The target, a DNA-deoxyinosine glycosylase from the Terrabacteria group, posed the problem of binding a surface made largely of loops. Its few hydrophobic side chains lay among serines, asparagines and basic residues, polar groups that are costly to take out of water. All changes in binding described here, like the structures used to interpret them, came from computation and were never measured.

Target sequence: MKNRQSHGFPPFFFPDSSVLILGSFPSVKSREEGFYYANPLNRFYKVLSGVYGEEEPKTLPQKKDFLRRHHIALSDAIDVCEIENSSDSTISEVTPMDFAPIFKAAKIEKVICNGKAAATYFFKFNQKLPGISYFCLPSTSSANAACSLSKLVAAYSSALI

Starting minibinder, 83 residues: QTEEEVIGMISVLFHLAEKVIDYPGDEREDYVNEFKEKFLAMSPENKRKFYAKLKENGIDLSVFEGVSPELYNFLEREYALLQ

This is the structural model for those sequences.
Amino acid sequence: MKNRQSHGFPPFFFPDSSVLILGSFPSVKSREEGFYYANPLNRFYKVLSGVYGEEEPKTLPQKKDFLRRHHIALSDAIDVCEIENSSDSTISEVTPMDFAPIFKAAKIEKVICNGKAAATYFFKFNQKLPGISYFCLPSTSSANAACSLSKLVAAYSSALI
Amino acid sequence: QTEEEVIGMISVLFHLAEKVIDYPGDEREDYVNEFKEKFLAMSPENKRKFYAKLKENGIDLSVFEGVSPELYNFLEREYALLQ
């Protein structure tokens, strides 16, 4: 059943964050834990660990340290919507995320949309800013079964390195 | 069956696994049972393709323990039966 859901936790960023990575809306597991990509089926942290040649972070402090060291900010394109659980295809009644706090506080040079849904919602409500590079990369969700780990690592490396 | 159809079936199975994560109680059990039913309906060849796709996609089977211990045990057992 679809329910009205809010994002429910703050964006993750620092003044020295240079890359903003966006999903569409957090999974139920991420909303429950209050942090990005908590769904055990999401390959996000495994993909990024492959990009930087590090061991995959497992605990929340390890994930936050990993993101900080690589100057990665996290947010999502949607602040509030109607959604059935974690299913992006059920999203409706969208209130977009306000990115002004991030762009004011950090010197973002790159915006990476994690999957087509993220890109679709982001560009529906936001225009490209001067001096920022924008990427739409394959989804790190395991439901993107056509995209191998090696392809994901290559795609994210091309944007991040 | 085409590679696209097999990938579609695998994607459906992952969507069901996400529902198992998202739902408590009896609804979770219903999604676990739907996953098992759809997996068991696959030919042995397509079941092998599922496990090969997990490996290609960097998904260790133990990840399913975080989804549902029942689902993990089911997939481990089915893997053993294909050997």

I10L+I21F, both in binder helix 1, was predicted to weaken binding. Leucine kept position 10 against target A145, but the phenylalanine reached only target P40 and L41, whereas isoleucine had also met K29. Binder S11 and Y23 lost hydrogen bonds as well, so the rigid ring may have disturbed the seating of the helix, although neither substitution was tested alone.

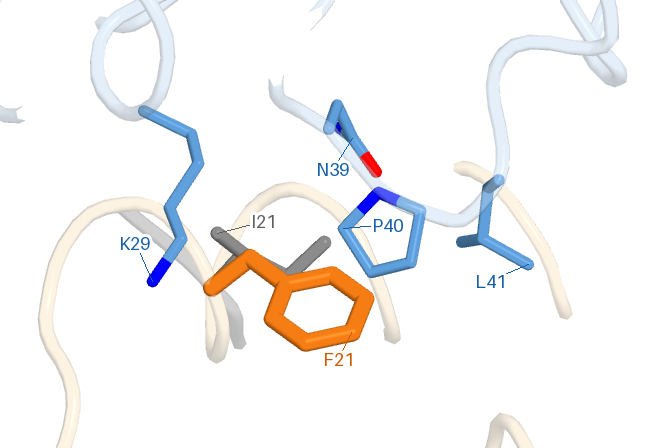
I21F beside target K29, N39, P40 and L41, with the old side chain gray, the new one orange and target residues blue. These views use one predicted model apiece and draw its polar contacts as dashes; a bond that most other predictions lack is treated as absent in the text.

A17S+D22Y, in the same helix, gave a predicted loss. Position 17 only grazed target L41 with either side chain. The tyrosine still lay against target V28 and N85, but traded the aspartate's hydrogen bonds to target S86 for one to N3, and binder I21 came away from target P40 and L41. A bulky ring probably suited this polar spot less than a carboxylate did.

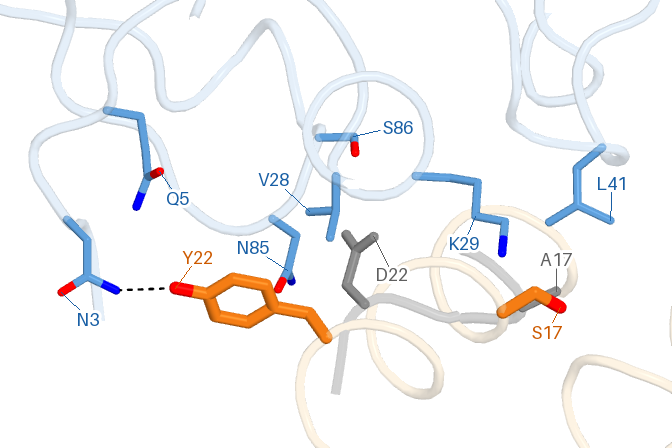
D22Y+A17S with target N3, V28, L41, N85 and S86.

For A17S+E56W, the predicted effect was strongly negative. The local contacts did not explain it: the serine remained peripheral, and the tryptophan in helix 3 preserved the main-chain hydrogen bond with target L149. The damage may have been indirect, since binder I7 left target A145 and A146, and binder S11 lost its bond to the backbone of target A143.

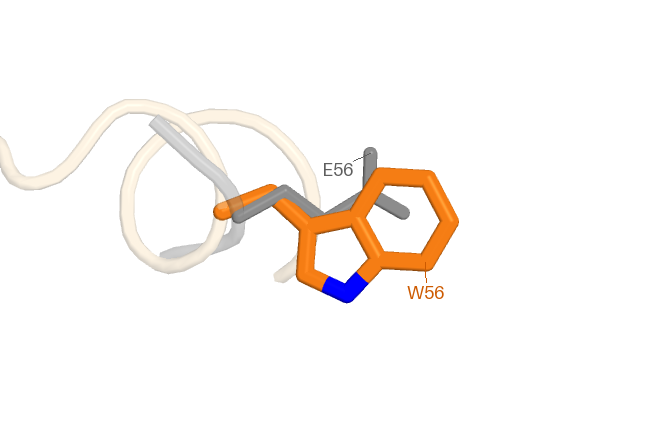
E56W, with no target residue near enough to be drawn.

M9E+I59V was predicted to strengthen binding. Position 9, in helix 1, had no lasting contact with the target before or after. In a binder loop, the shorter valine settled against target L41, where isoleucine had met R43 and S142. Binder S11 gained a hydrogen bond to the backbone of target A145, and binder E18 engaged target N39 and L41, although binder F14 and D22 gave up some packing. Helix 1 may have found a better seat, but the credit could not be divided between the substitutions. This mutant became the parent sequence.

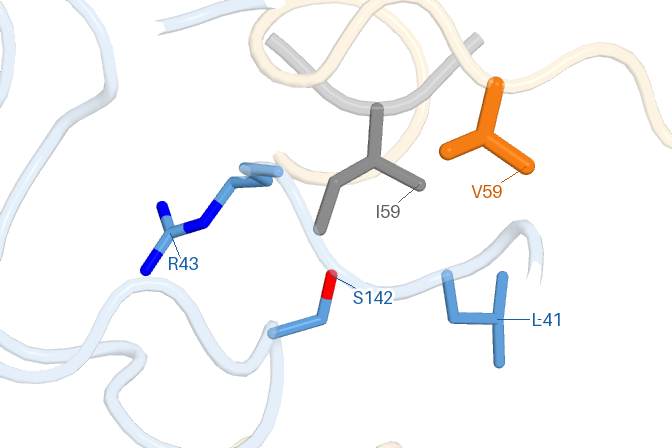
I59V among target L41, R43 and S142.

E18L+G58A brought a predicted loss against that parent sequence. The glutamate in helix 1 had hydrogen-bonded to target S141 and the backbone of S142. Leucine retained the main-chain bond to target N39 and the contact with L41, but its hydrocarbon side chain could not replace those polar links. Their removal probably outweighed the new contact between the loop alanine and target K46.

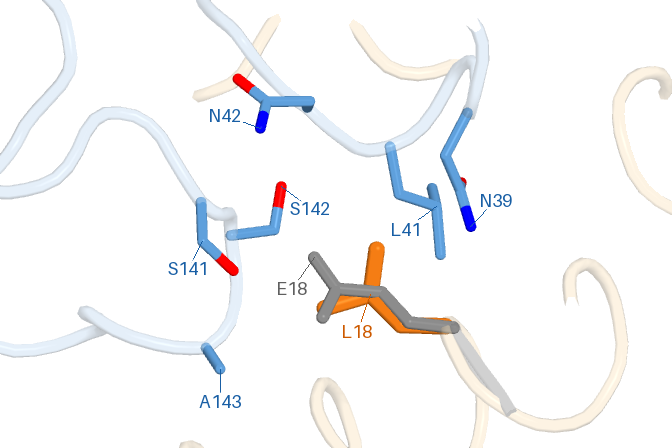
E18L near target N39, L41, S141 and S142.

K19E+I21L, in helix 1, left predicted binding essentially unchanged and was not kept. The lysine's hydrogen bonds to the backbone of target N85 and S86 disappeared, while leucine held target P40 and L41 but not N39. A new bond from binder D22 to target S86 may have compensated.

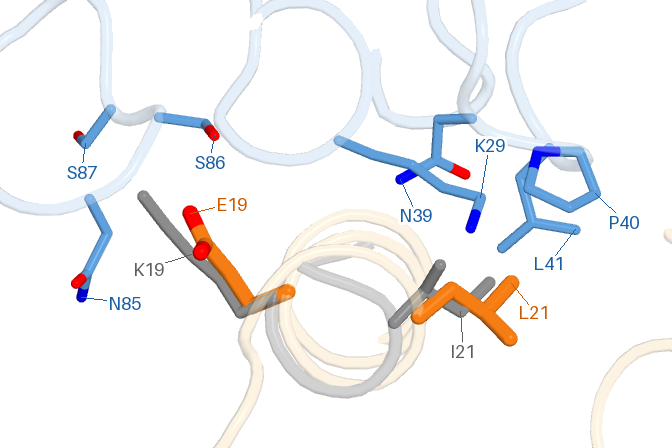
K19E+I21L with target N39, P40, L41, N85 and S86.

The predicted effect of I7Q+Y23F was neutral, and the parent sequence stood. Glutamine in helix 1 kept contact with target A146 but not A145. In the following loop, phenylalanine covered target V28, N85 and S86 without the tyrosine's hydrogen bonds, suggesting that the ring mattered more than its hydroxyl.

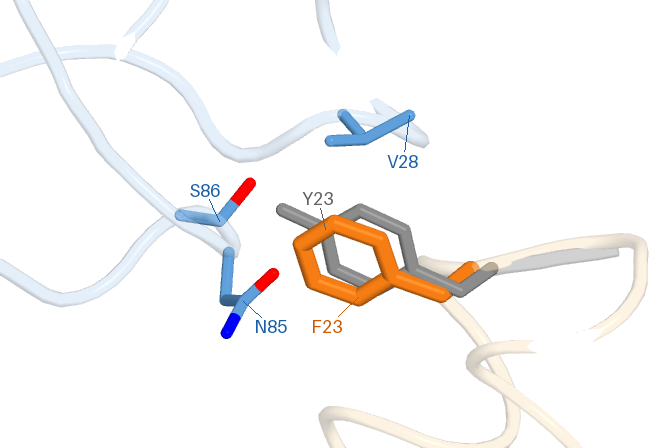
Y23F beside target V28, N85 and S86.

E18T+N57H was predicted to weaken binding greatly. The short threonine made none of the glutamate's hydrogen bonds and scarcely reached target N39 and L41. Histidine in helix 3 kept the asparagine's interactions with target R43 and added S142, though binder E56 lost its bond to target L149. As with E18L, removing the carboxylate was a likely cause, but it was not isolated.

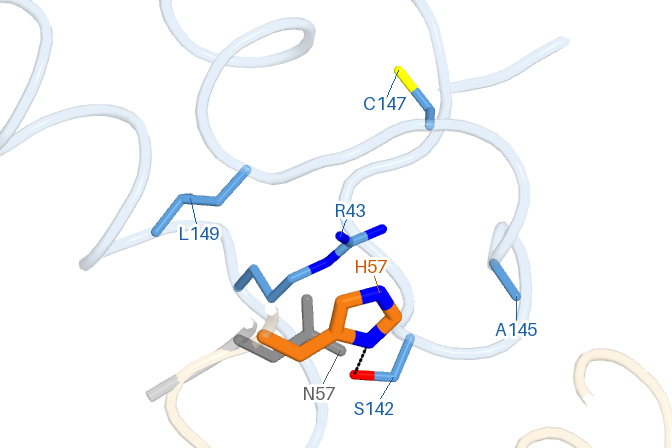
N57H with target R43, S142, A145 and L149.

I10V+A17L made no appreciable difference to predicted binding and was set aside. Valine sat more firmly on target A145, leucine remained at the fringe of target L41, and binder K19 formed a salt bridge with target D88. Both helix 1 positions appeared to tolerate these aliphatic replacements.

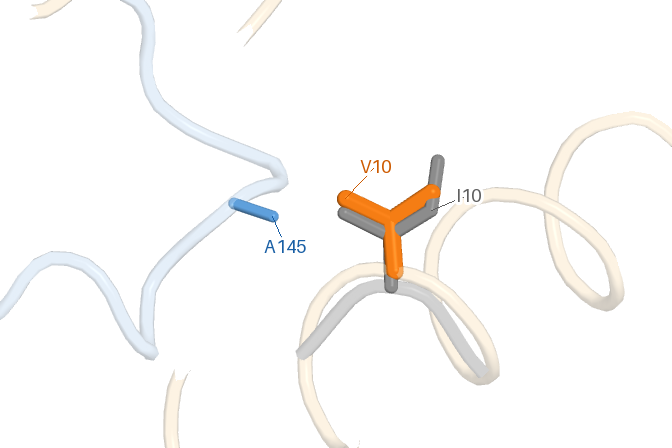
I10V next to target A145.

With E27D+K53H, predicted binding stayed about level, so neither substitution was retained. Shortening the acid in helix 2 removed only a glancing contact with target N85. In helix 3, histidine rested against target A145 instead of hydrogen-bonding to its backbone as lysine had, apparently an affordable exchange.

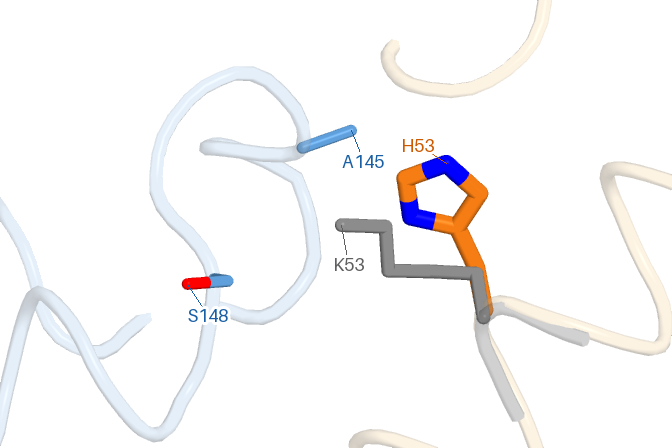
K53H near target A145 and S148.

E18L+I21D+E56N produced a large predicted loss, and the binder shifted on the target. Leucine again forfeited the bonds to target S141 and S142. Aspartate at position 21 formed a salt bridge with target K29 and a hydrogen bond to N39, but abandoned the hydrophobic contact with P40 and L41. The asparagine bonded to target L149 through its main chain. Putting hydrocarbon at a polar site and charge at a nonpolar one plausibly unseated helix 1.

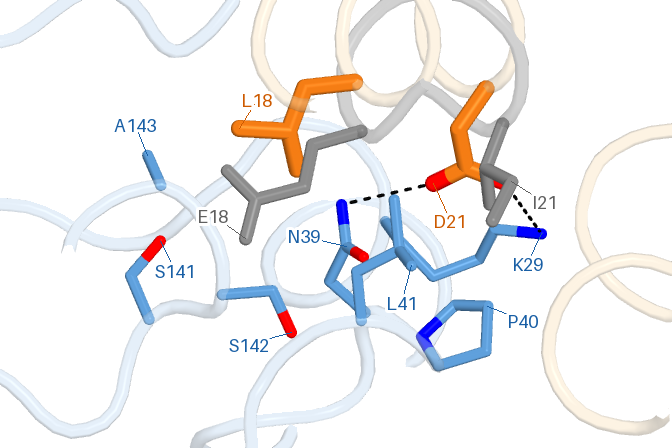
E18L+I21D among target K29, N39, P40, L41, S141 and S142.

F14E+D22Y+E27P had a strongly negative predicted effect. The binder could not be placed reliably, so its new contacts were unknown. In the parent sequence, F14 had covered target S142, and D22 had hydrogen-bonded to target N39 and the backbone of K29. Losing either, or distorting helix 2 with proline, could have been responsible.

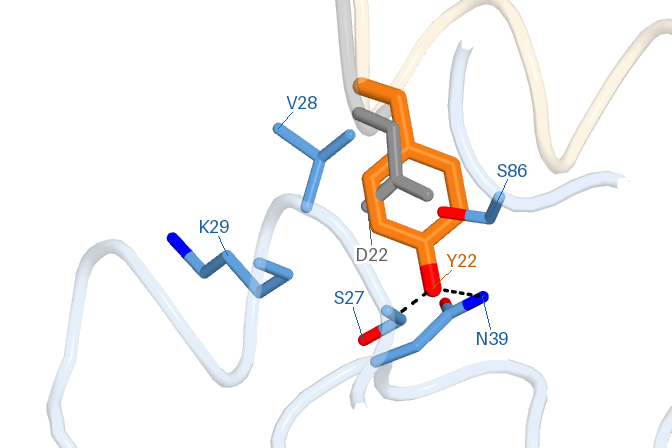
D22Y with target S27, V28, K29, N39 and S86.

K19Q+D22E+L54A yielded a predicted gain. Glutamate, one methylene longer than aspartate, kept the bonds to target K29 and N39, added others to the V28 backbone and S86, and lay along target S27, V28 and K29. Glutamine gave up the lysine's bonds to target N85 and S86, while position 54 in helix 3 stayed off the interface. The carboxylate's extra reach was the likeliest explanation, though no mutant tested it separately. All three substitutions entered the parent sequence.

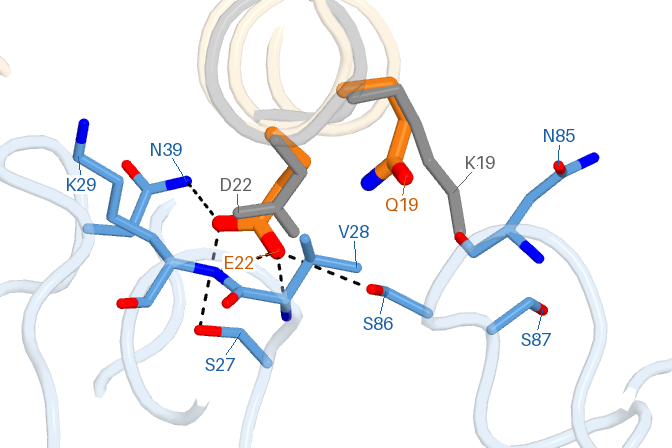
K19Q+D22E with target S27, V28, K29, N39, N85 and S86.

S11L+E27Y was predicted to weaken binding sharply. The serine in helix 1 had hydrogen-bonded to the backbone of target A143 and A145, whereas leucine merely leaned on A145. Binder I7 also lost target A145 and A146, and binder E18 its bond to target N39. Because binder position 27 made no stable contact either way, a bulky side chain crowding the target loop seemed the more probable cause.

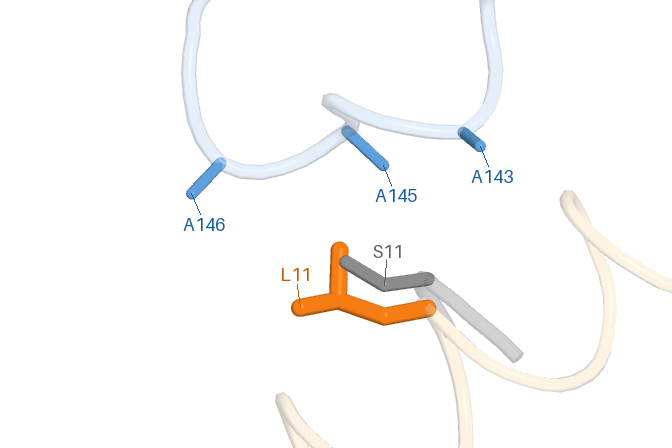
S11L beside target A143, A145 and A146.

For I10A+A17V+N57D, the predicted effect was negative. Position 10 stayed marginal, and valine made closer contact with target L41. Aspartate kept the main-chain bond to target R43 but lost the asparagine's bond to the backbone of target A145, perhaps because a carboxylate cannot donate a hydrogen bond as an amide can. Binder K53 picked up a bond to that backbone, apparently without making up the difference.

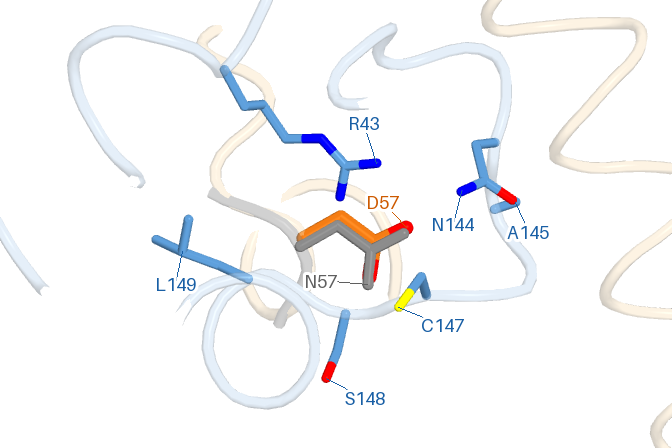
N57D near target R43, N144, A145 and L149.

The best design overall carried M9E+K19Q+D22E+L54A+I59V. Its interface was modelled with confidence, and its predicted binding was far stronger than that of the starting minibinder.

Final sequence: QTEEEVIGEISVLFHLAEQVIEYPGDEREDYVNEFKEKFLAMSPENKRKFYAKAKENGVDLSVFEGVSPELYNFLEREYALLQ

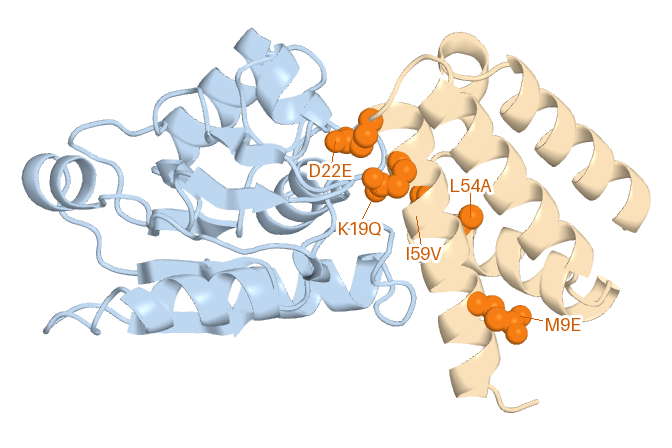
The final complex, with the target pale blue, the binder pale orange and side chains that differ from the start as orange spheres.

The predictions favored a binder whose helix 1 matched the target's polar and nonpolar patches in turn, although every preference was inferred from combined substitutions. That meant a small hydroxyl at binder position 11 for the backbone of target A143 and A145, glutamate at 18 for target S141 and S142, isoleucine or leucine at 21 for target P40 and L41, and glutamate at 22 for target N39, S86 and the backbone of V28 and K29. Support came from aromatic rings at binder positions 14 and 23, an amide at 57, and binder V63 and F64 against target L41. Binder positions 7, 10, 19 and 53 appeared more forgiving. The predictions disfavored mutants that put bulk at 11, removed the carboxylate at 18 or 22, or placed phenylalanine or aspartate at 21, even when they made new contacts.